# Side chain by side chain: a nanobody against binder of sperm protein homolog 1-like

The target was binder of sperm protein homolog 1-like, from placental mammals: MAWHWGLLLAWVCLLHSAVALLEEETITHFPEIRDGECVFPFYYKNGTHYDCIKGKAKHKWCSLNETYKGYWKYCAREDFASCVFPFWYRRLIYWECTDDGNAFGRKWCSLTQNFNKDRVWKYC

The starting binder was a 116-residue nanobody: QLQLVESGGGLVQAGGSLRLSCTASGSTDRIGWFRQGPGKEREFVAYINSDDGSTYYADSVKGRFTISRDNAKNTLYLQMNSLKSEDTAVYYCARRDRYDPGNTVWGKGTRVTVSS

Backbone model:
């Protein structure tokens, strides 16, 4: 009789311990990268992407891995890439958003330190 | 970038209407309207976002000018109503480059003269 109840208690304890170990291992064994967050840049279909992309999808999305492995999410407002400062554009270095060269007057920034090479940008 | 061709300019009386066209090679994406009045610098007039169709206007033309497009004809339109003498200008369409926001391709312009 006591052995059967002890086995039930041990089983419940093992279950709680397994959950605690999984949480602890996730926290201690991996870098501080949140699961389910966009990774930029990411490689998909022989291209490198520095922001959320649409392609044939219904909404803009991002990869959850540096090399796309089938894990992705639709982008919320906070998931879109941020400006990179400073950035090199033509012959100058910019420490903030600029409208330099933009006849439409909207401020923009680079998504990499070297716009002259990578040519990826967003409106601010 | 091959070309943008404006048309539809002319002489019109104050209070009248005129419709400008901008025919673009390829698409109407990233094209807006600008103008340069006598002795003035070139200024923004109107833009339509190709993604969601949202429109943007300079305060001086808001409520009187309407931008639209016809993608089947690769043509951008500027409907100008309630014209004033201050609207006298050469009107340009211009395309921002997709990959370099500092590059702009300009049309040759079409002249609009508003007489009193």
């Amino acid at each position: 009789m006591a052995w059967h109840w002890g086995l039930l208690l041990a089983w419940v304890c093992l279950l709680h311990s397994a959950v605690a170990l999984l949480e602890e291992e996730t926290i201690t064994h991996f870098p501080e990268i949140r699961d389910g967050e966009c990774v930029f840049p990411f490689y998909y279909k022989n291209g490198t992407h520095y922001d959320c992309i649409k392609g044939k999808a219904k909404h803009k999305w991002c990869s959850l891995n540096e090399t796309y492995k089938g894990y992705w999410k639709y982008c919320a407002r906070e998931d879109f890439a941020s400006c990179v400062f400073p950035f090199w554009y033509r012959r100058l270095i910019y420490w903030e958003c600029t409208d330099d060269g933009n006849a439409f007057g909207r401020k923009w920034c680079s998504l990499t330190q070297n716009f002259n090479k990578d040519r990826v940008w967003k409106y601010c | 970038q091959l070309q943008l061709v404006e048309s539809g300019g002319g002489l019109v009386q104050a209070g009248g209407s005129l419709r400008l066209s901008c025919t673009a090679s390829g698409s109407t994406d990233r094209i807006g309207w600008f103008r340069q009045g006598p002795g003035k610098e070139r200024e923004f007039v109107a833009y339509i976002n190709s993604d969601d169709g949202s429109t943007y206007y300079a305060d001086s033309v808001k409520g009187r000018f309407t931008i639209s497009r016809d993608n089947a004809k690769n043509t951008l339109y500027l409907q100008m109503n309630s014209l004033k003498s201050e609207d006298t200008a050469v009107y340009y369409c211009a395309r921002r480059d997709r990959y370099d926001p500092g590059n702009t391709v300009w049309g040759k312009g079409t002249r609009v003269t508003v007489s009193s």

The site on the target was rich in aromatic residues, including Tyr89, Phe104, Trp108, Phe115, Trp121 and Tyr123, with positive charges supplied by Arg90, Arg106 and Arg119. The nanobody met it mainly through its third binding loop, CDR3, while its framework residues Phe34 and Tyr47 rested against target Phe104.

Residues are numbered sequentially along each chain, not by an antibody scheme. All the structures and outcomes here were computed, not measured. Each step altered the working design, meaning the best design up to that point, and was compared with it.

## Step 1: A94R + Y99H

The predicted interaction of the A94R + Y99H variant was far weaker than that of the starting design. Binder Ala94 had grazed target Phe104, and binder Tyr99 had lightly touched target Phe115, Arg119 and Trp121. The variant could not be placed reliably on the target. Arginine may have been too large for the alanine's space, but neither change was tested alone.

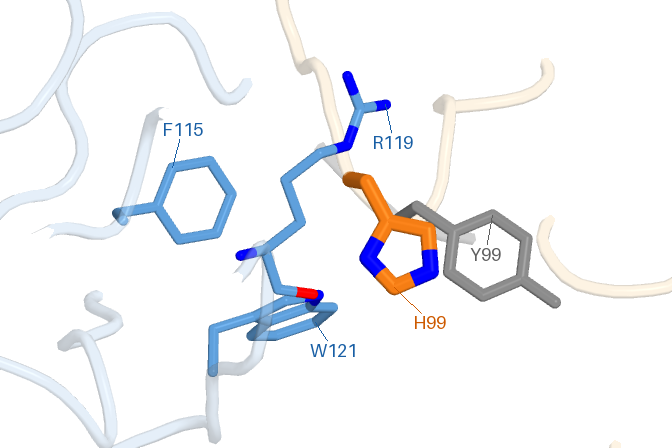
Y99H laid onto the earlier pose, with the old side chain gray, the new one orange and target Phe115, Arg119 and Trp121 blue. Dashes in these pictures mark polar contacts in a single prediction; only those that persist from model to model count as bonds in the text.

## Step 2: R96Y

When R96Y was introduced, predicted binding weakened sharply. Binder Arg96 had lain against target Phe104, Trp121 and Tyr123 and hydrogen bonded to the last of these. With tyrosine, no dependable complex emerged. A rigid ring perhaps could not follow the flexible arginine's path among these aromatics.

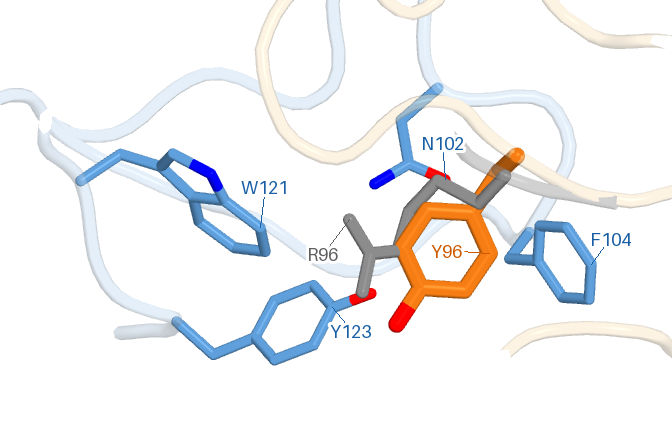
R96Y laid onto the earlier pose, with target Asn102, Phe104, Trp121 and Tyr123.

## Step 3: R96E

Modelled binding after R96E was better than that of the starting design. Binder Glu96 gave up contact with target Trp121 but kept Phe104 and the hydrogen bond to Tyr123, adding a hydrogen bond to Asn102 and a salt bridge with Arg106. Binder Thr104 also gained a hydrogen bond to the backbone of target Ala103. A negative charge probably suited the nearby target arginine better than a positive one. This became the working design.

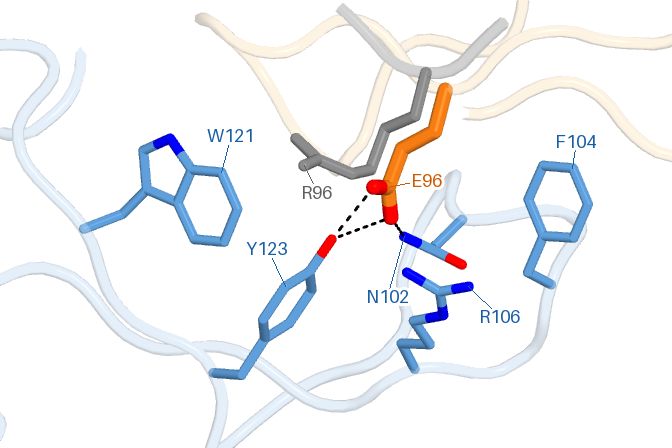
R96E with target Asn102, Phe104, Arg106, Trp121 and Tyr123.

## Step 4: P101G

With P101G in the binder, predicted affinity fell steeply. Binder Pro101 had nestled against target Trp108, Phe115 and Trp121, its backbone hydrogen bonded to target Asn102. The variant had no trustworthy pose. Glycine likely cost the loop both its stiffness and a nonpolar surface suited to those rings.

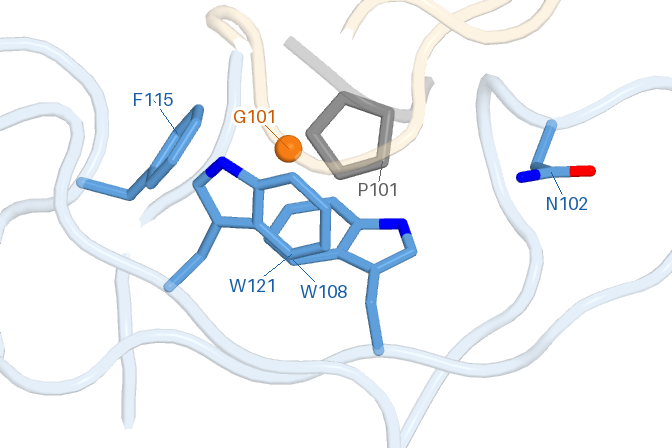
P101G with target Asn102, Trp108, Phe115 and Trp121.

## Step 5: S50Y + Y99S

S50Y + Y99S was favorable for predicted binding, and both changes were carried forward. Where binder Tyr99 had only brushed the target, Ser99 made a backbone hydrogen bond to target Arg119. Binder position 50 had no consistent contact before or after. The smaller serine may have let the loop settle, though the gain belongs to the pair.

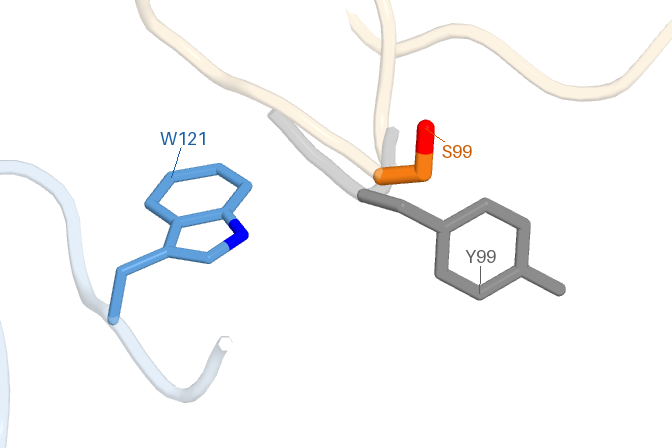
Y99S with target Trp121.

## Step 6: G102D

The G102D variant lost much of the working design's predicted binding strength. Binder Gly102 had sat just within reach of target Tyr89, Arg90, Asp100, Gly101, Asn102 and Trp108. With aspartate, the binder's placement became uncertain, suggesting that a side chain was hard to accommodate in these close surroundings.

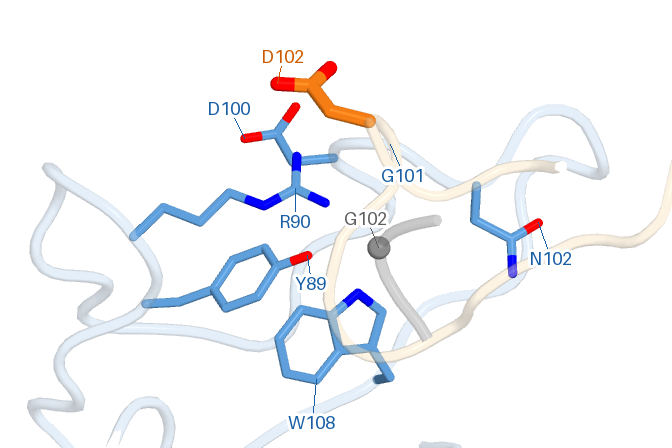
G102D laid onto the earlier pose, with target Tyr89, Arg90, Asp100, Gly101, Asn102 and Trp108.

## Step 7: R30Q + D100S

Introducing R30Q + D100S greatly weakened computed binding. Binder Arg30 had leaned on target Phe104 and Arg106, despite sharing the latter's charge. Binder Asp100 had hydrogen bonded to target Tyr89 and formed salt bridges with Arg90 and Arg119. No reliable pose remained. Losing the aspartate's charge is a plausible cause, but the changes were not separated.

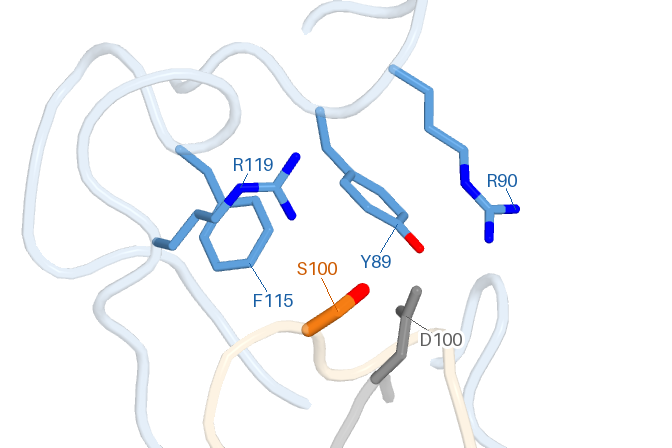
D100S with target Tyr89, Arg90, Phe115 and Arg119.

## Step 8: R30F + R95E

Predicted binding after R30F + R95E was worse than that of the working design. Binder Phe30 removed the like-charge pairing with target Arg106 and traded contact with target Phe104 for Tyr123. Binder position 95 still only skimmed target Phe104. Elsewhere, binder Glu96 lost its salt bridge, and binder Ser99 and Thr104 lost backbone hydrogen bonds to target Arg119 and Gly101, respectively. Those losses may have outweighed any relief from repulsion.

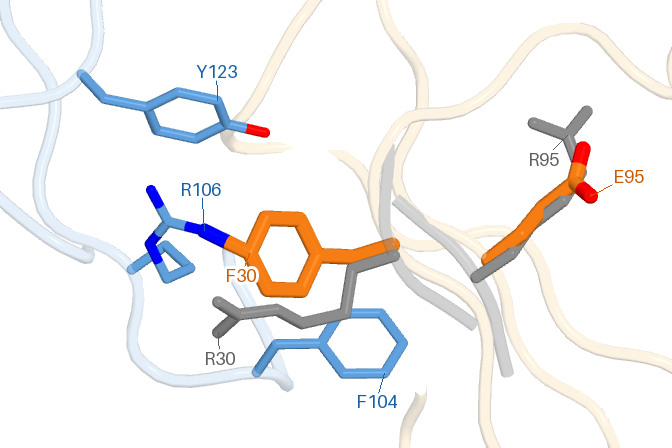
R30F + R95E with target Phe104, Arg106 and Tyr123.

## Step 9: G32Y + N103L

G32Y + N103L was strongly unfavorable for modelled binding. Binder Tyr32 pressed against target Phe104, which glycine had hardly reached, while binder Leu103 stayed peripheral, near target Arg90 and Gly101. Binder Arg30 shifted from target Phe104 and Arg106 to Tyr123, possibly displaced by the new ring. Binder Ala94 and Glu96 gained packing, so the contacts do not readily explain so large a drop.

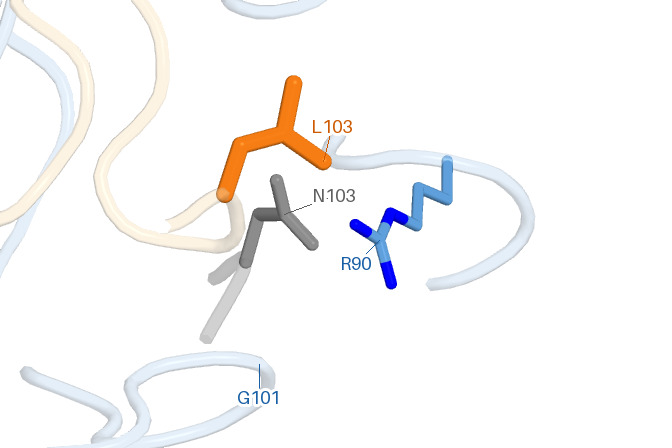
N103L with target Arg90 and Gly101.

## Step 10: R95L + G102D

With R95L + G102D in place, expected affinity dropped sharply. Binder Leu95, like the arginine before it, scarcely met target Phe104. Binder Asp102 gained a hydrogen bond to target Tyr89 and a salt bridge with Arg119, but binder Asp100 lost its own hydrogen bond to that tyrosine. The backbone of binder Ser99 also switched from target Arg119 to Trp121, replacing a bond from binder Arg98. The new contacts apparently came at the expense of the loop's existing arrangement.

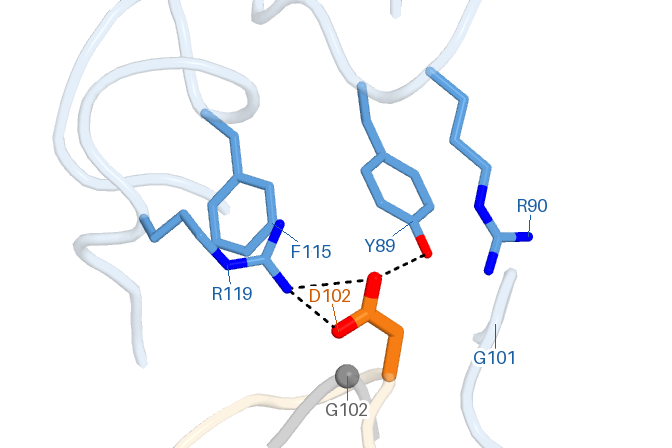
G102D, with the old binder laid onto the new pose, beside target Tyr89, Arg90, Gly101, Phe115 and Arg119.

## Step 11: A94T + E96Q

The A94T + E96Q variant made a far weaker predicted interaction than the working design. Binder Thr94 made fuller contact with target Phe104 than alanine had. Binder Gln96 stayed against that ring but lacked the salt bridge to target Arg106 and the hydrogen bonds to Asn102 and Tyr123. Binder Thr104 also lost its backbone pairing with target Gly101. Glutamine is close to glutamate in shape, which points toward charge, although threonine may have contributed.

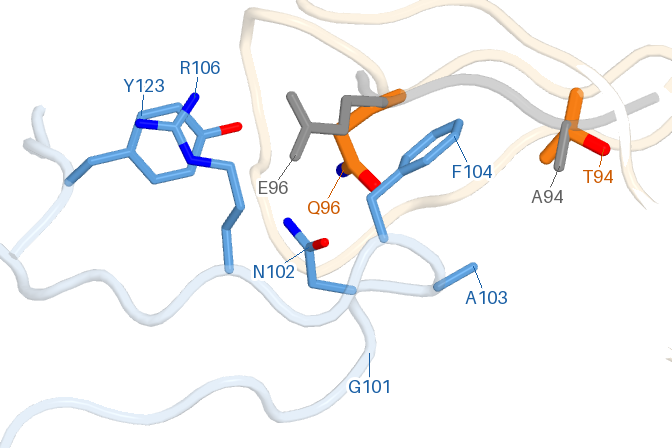
A94T + E96Q with target Asn102, Phe104, Arg106 and Tyr123.

## Step 12: D100G + G102P

When D100G + G102P was introduced, modelled binding weakened greatly. Binder Pro102 reached target Trp108, Trp121 and Tyr123, and both new residues made backbone hydrogen bonds. However, the links from binder Asp100 to target Tyr89, Arg90 and Arg119 vanished, as did backbone hydrogen bonds from binder Arg98, Ser99 and Pro101. The added packing seemed a poor substitute for this polar network.

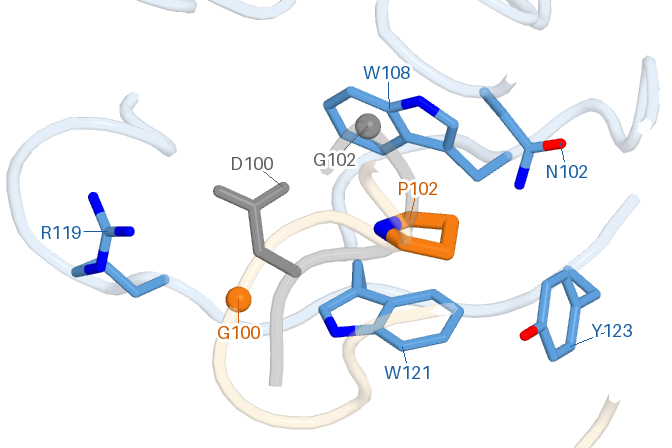
D100G + G102P, with the old binder laid onto the new pose, beside target Asn102, Trp108, Arg119, Trp121 and Tyr123.

## Step 13: D29N + E96R

Computed binding after D29N + E96R was far worse than that of the working design. Binder Asp29 had hydrogen bonded to target Tyr123, whereas Asn29 found no lasting partner. Binder Arg96 recovered its original aromatic contacts but could not form a salt bridge with target Arg106, and binder Arg30 left target Phe104 and Arg106. Crowded positive charges may explain part of the loss.

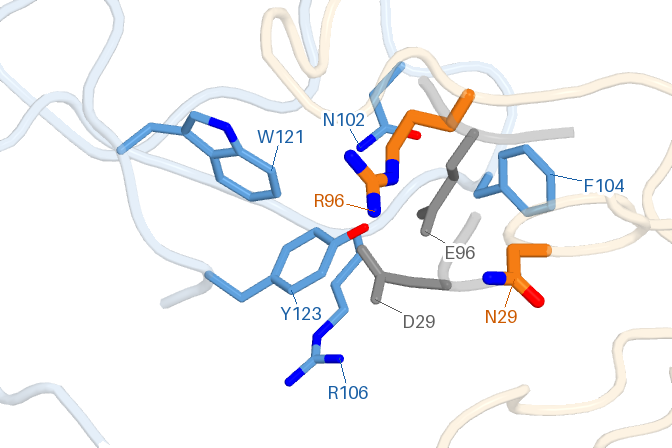
D29N + E96R with target Asn102, Phe104, Arg106, Trp121 and Tyr123.

## Step 14: D51L + R95M

With D51L + R95M in the binder, predicted affinity rose greatly, and the variant became the working design. Binder Asp51 had made no consistent contact, but Leu51 settled against target Tyr44 and Lys45. Binder Tyr50 now reached target Lys45, binder Asp52 met target Gly55, and binder Ser27 hydrogen bonded to the backbone of target Asn46.

Leucine suits an aromatic ring and the hydrocarbon stem of a lysine, so it may have helped widen the interface. Binder Met95 only grazed target Phe104, as arginine had, but an indirect contribution cannot be excluded.

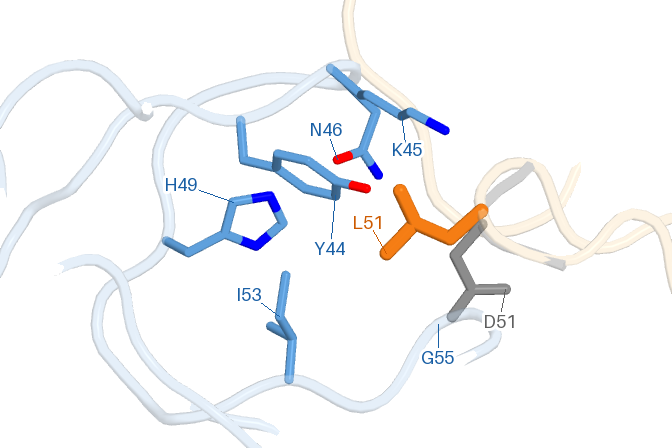
D51L, with the old binder laid onto the new pose, beside target Tyr44, Lys45, Asn46, His49, Ile53 and Gly55.

## Step 15: R30I + E96R

R30I + E96R was highly unfavorable for predicted binding. Binder Ile30 kept contact with target Phe104 but not Arg106. Binder Arg96 still hydrogen bonded to target Tyr123, yet lost the salt bridge, the Asn102 hydrogen bond and the Phe104 contact. Binder Tyr50, Arg98 and Thr104 lost contacts too. Removing the charge at binder position 30 apparently did not make up for giving up the glutamate.

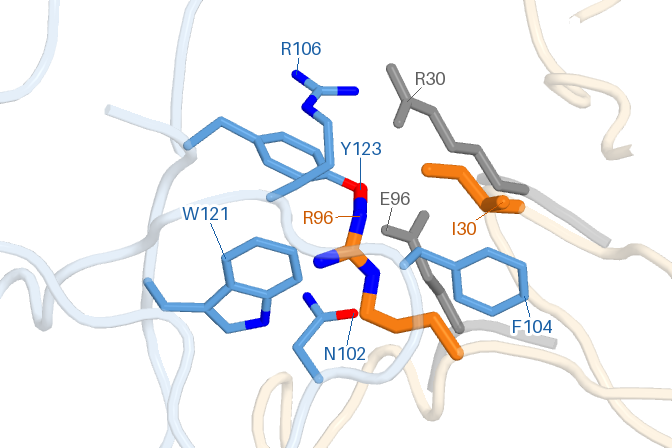
R30I + E96R with target Asn102, Phe104, Arg106, Trp121 and Tyr123.

## Step 16: R98L

The modelled interaction of the R98L variant lost strength against the working design. Binder Leu98 preserved the packing and backbone hydrogen bond with target Trp121, but not arginine's hydrogen bonds to target His49 and the Thr48 backbone. Among other shifts, binder Asp29 exchanged target Tyr123 for a salt bridge with Arg106. Leucine seemed able to replace arginine's stem but not its polar tip.

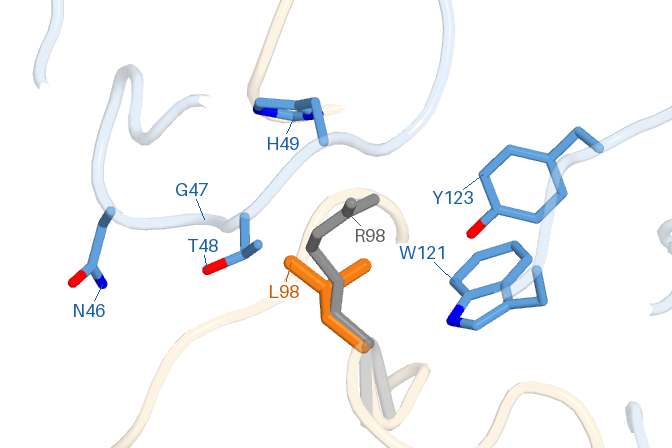
R98L with target Asn46, Gly47, Thr48, His49, Trp121 and Tyr123.

## Step 17: D52F + A94K

Introducing D52F + A94K severely weakened predicted binding. Binder Asp52 had rested on target Gly55 and Lys56, and binder Ala94 had lightly touched target Phe104. The variant gave no convincing pose. Either larger side chain could have crowded the interface, and removing an acid beside a lysine may also have hurt.

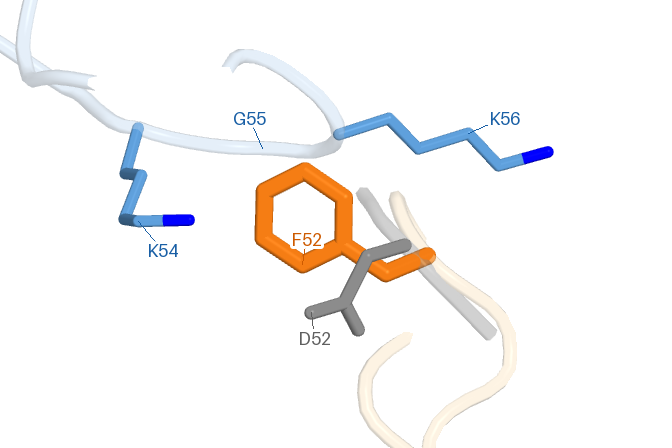
D52F laid onto the earlier pose, with target Lys54, Gly55 and Lys56.

## What this target wants from a binder

The best design came from step 14. It carried S50Y + D51L + R95M + R96E + Y99S and was predicted to bind far better than the start, with a confidently modelled interface.

Its sequence was: QLQLVESGGGLVQAGGSLRLSCTASGSTDRIGWFRQGPGKEREFVAYINYLDGSTYYADSVKGRFTISRDNAKNTLYLQMNSLKSEDTAVYYCAMEDRSDPGNTVWGKGTRVTVSS

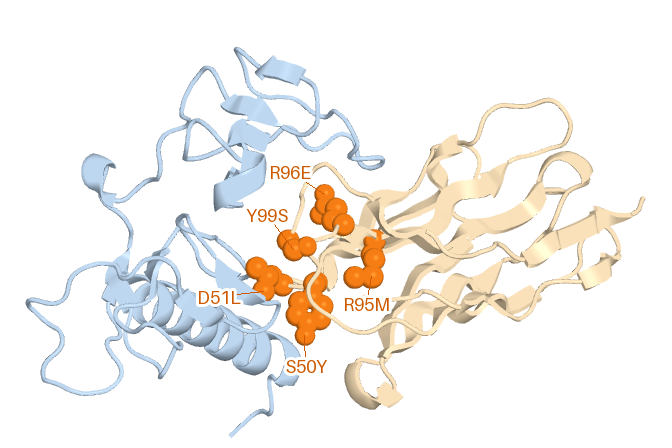
The whole final complex, with the target pale blue, the binder pale orange and side chains that differ from the start as orange spheres.

The predictions favor a binder that covers the target's aromatics and pairs its arginines with acids. In CDR3, that means Glu96 facing target Arg106, Asp100 facing target Arg90 and Arg119, and Pro101 against target Trp108, Phe115 and Trp121. Binder Arg98 supplies both packing on target Trp121 and hydrogen bonds to Thr48 and His49.

They also favor extending the interface toward target Tyr44 and Lys45 with binder Tyr50 and Leu51, although these arrived together with Ser99 and Met95, respectively. Binder Phe34, Tyr47, Thr104 and Trp106 covered the patch around target Ala103 and Phe104 but were never varied.

In the binder, the predictions argue against arginine or tyrosine at 96, leucine at 98, glycine at 101 and aspartate in place of Gly102. Paired changes suggest, less firmly, keeping Asp29, Arg30 and Asp100, and leaving Gly32 and Ala94 small. New contacts were favored when they added to the loop's hydrogen bonds and salt bridges, and disfavored when they displaced them.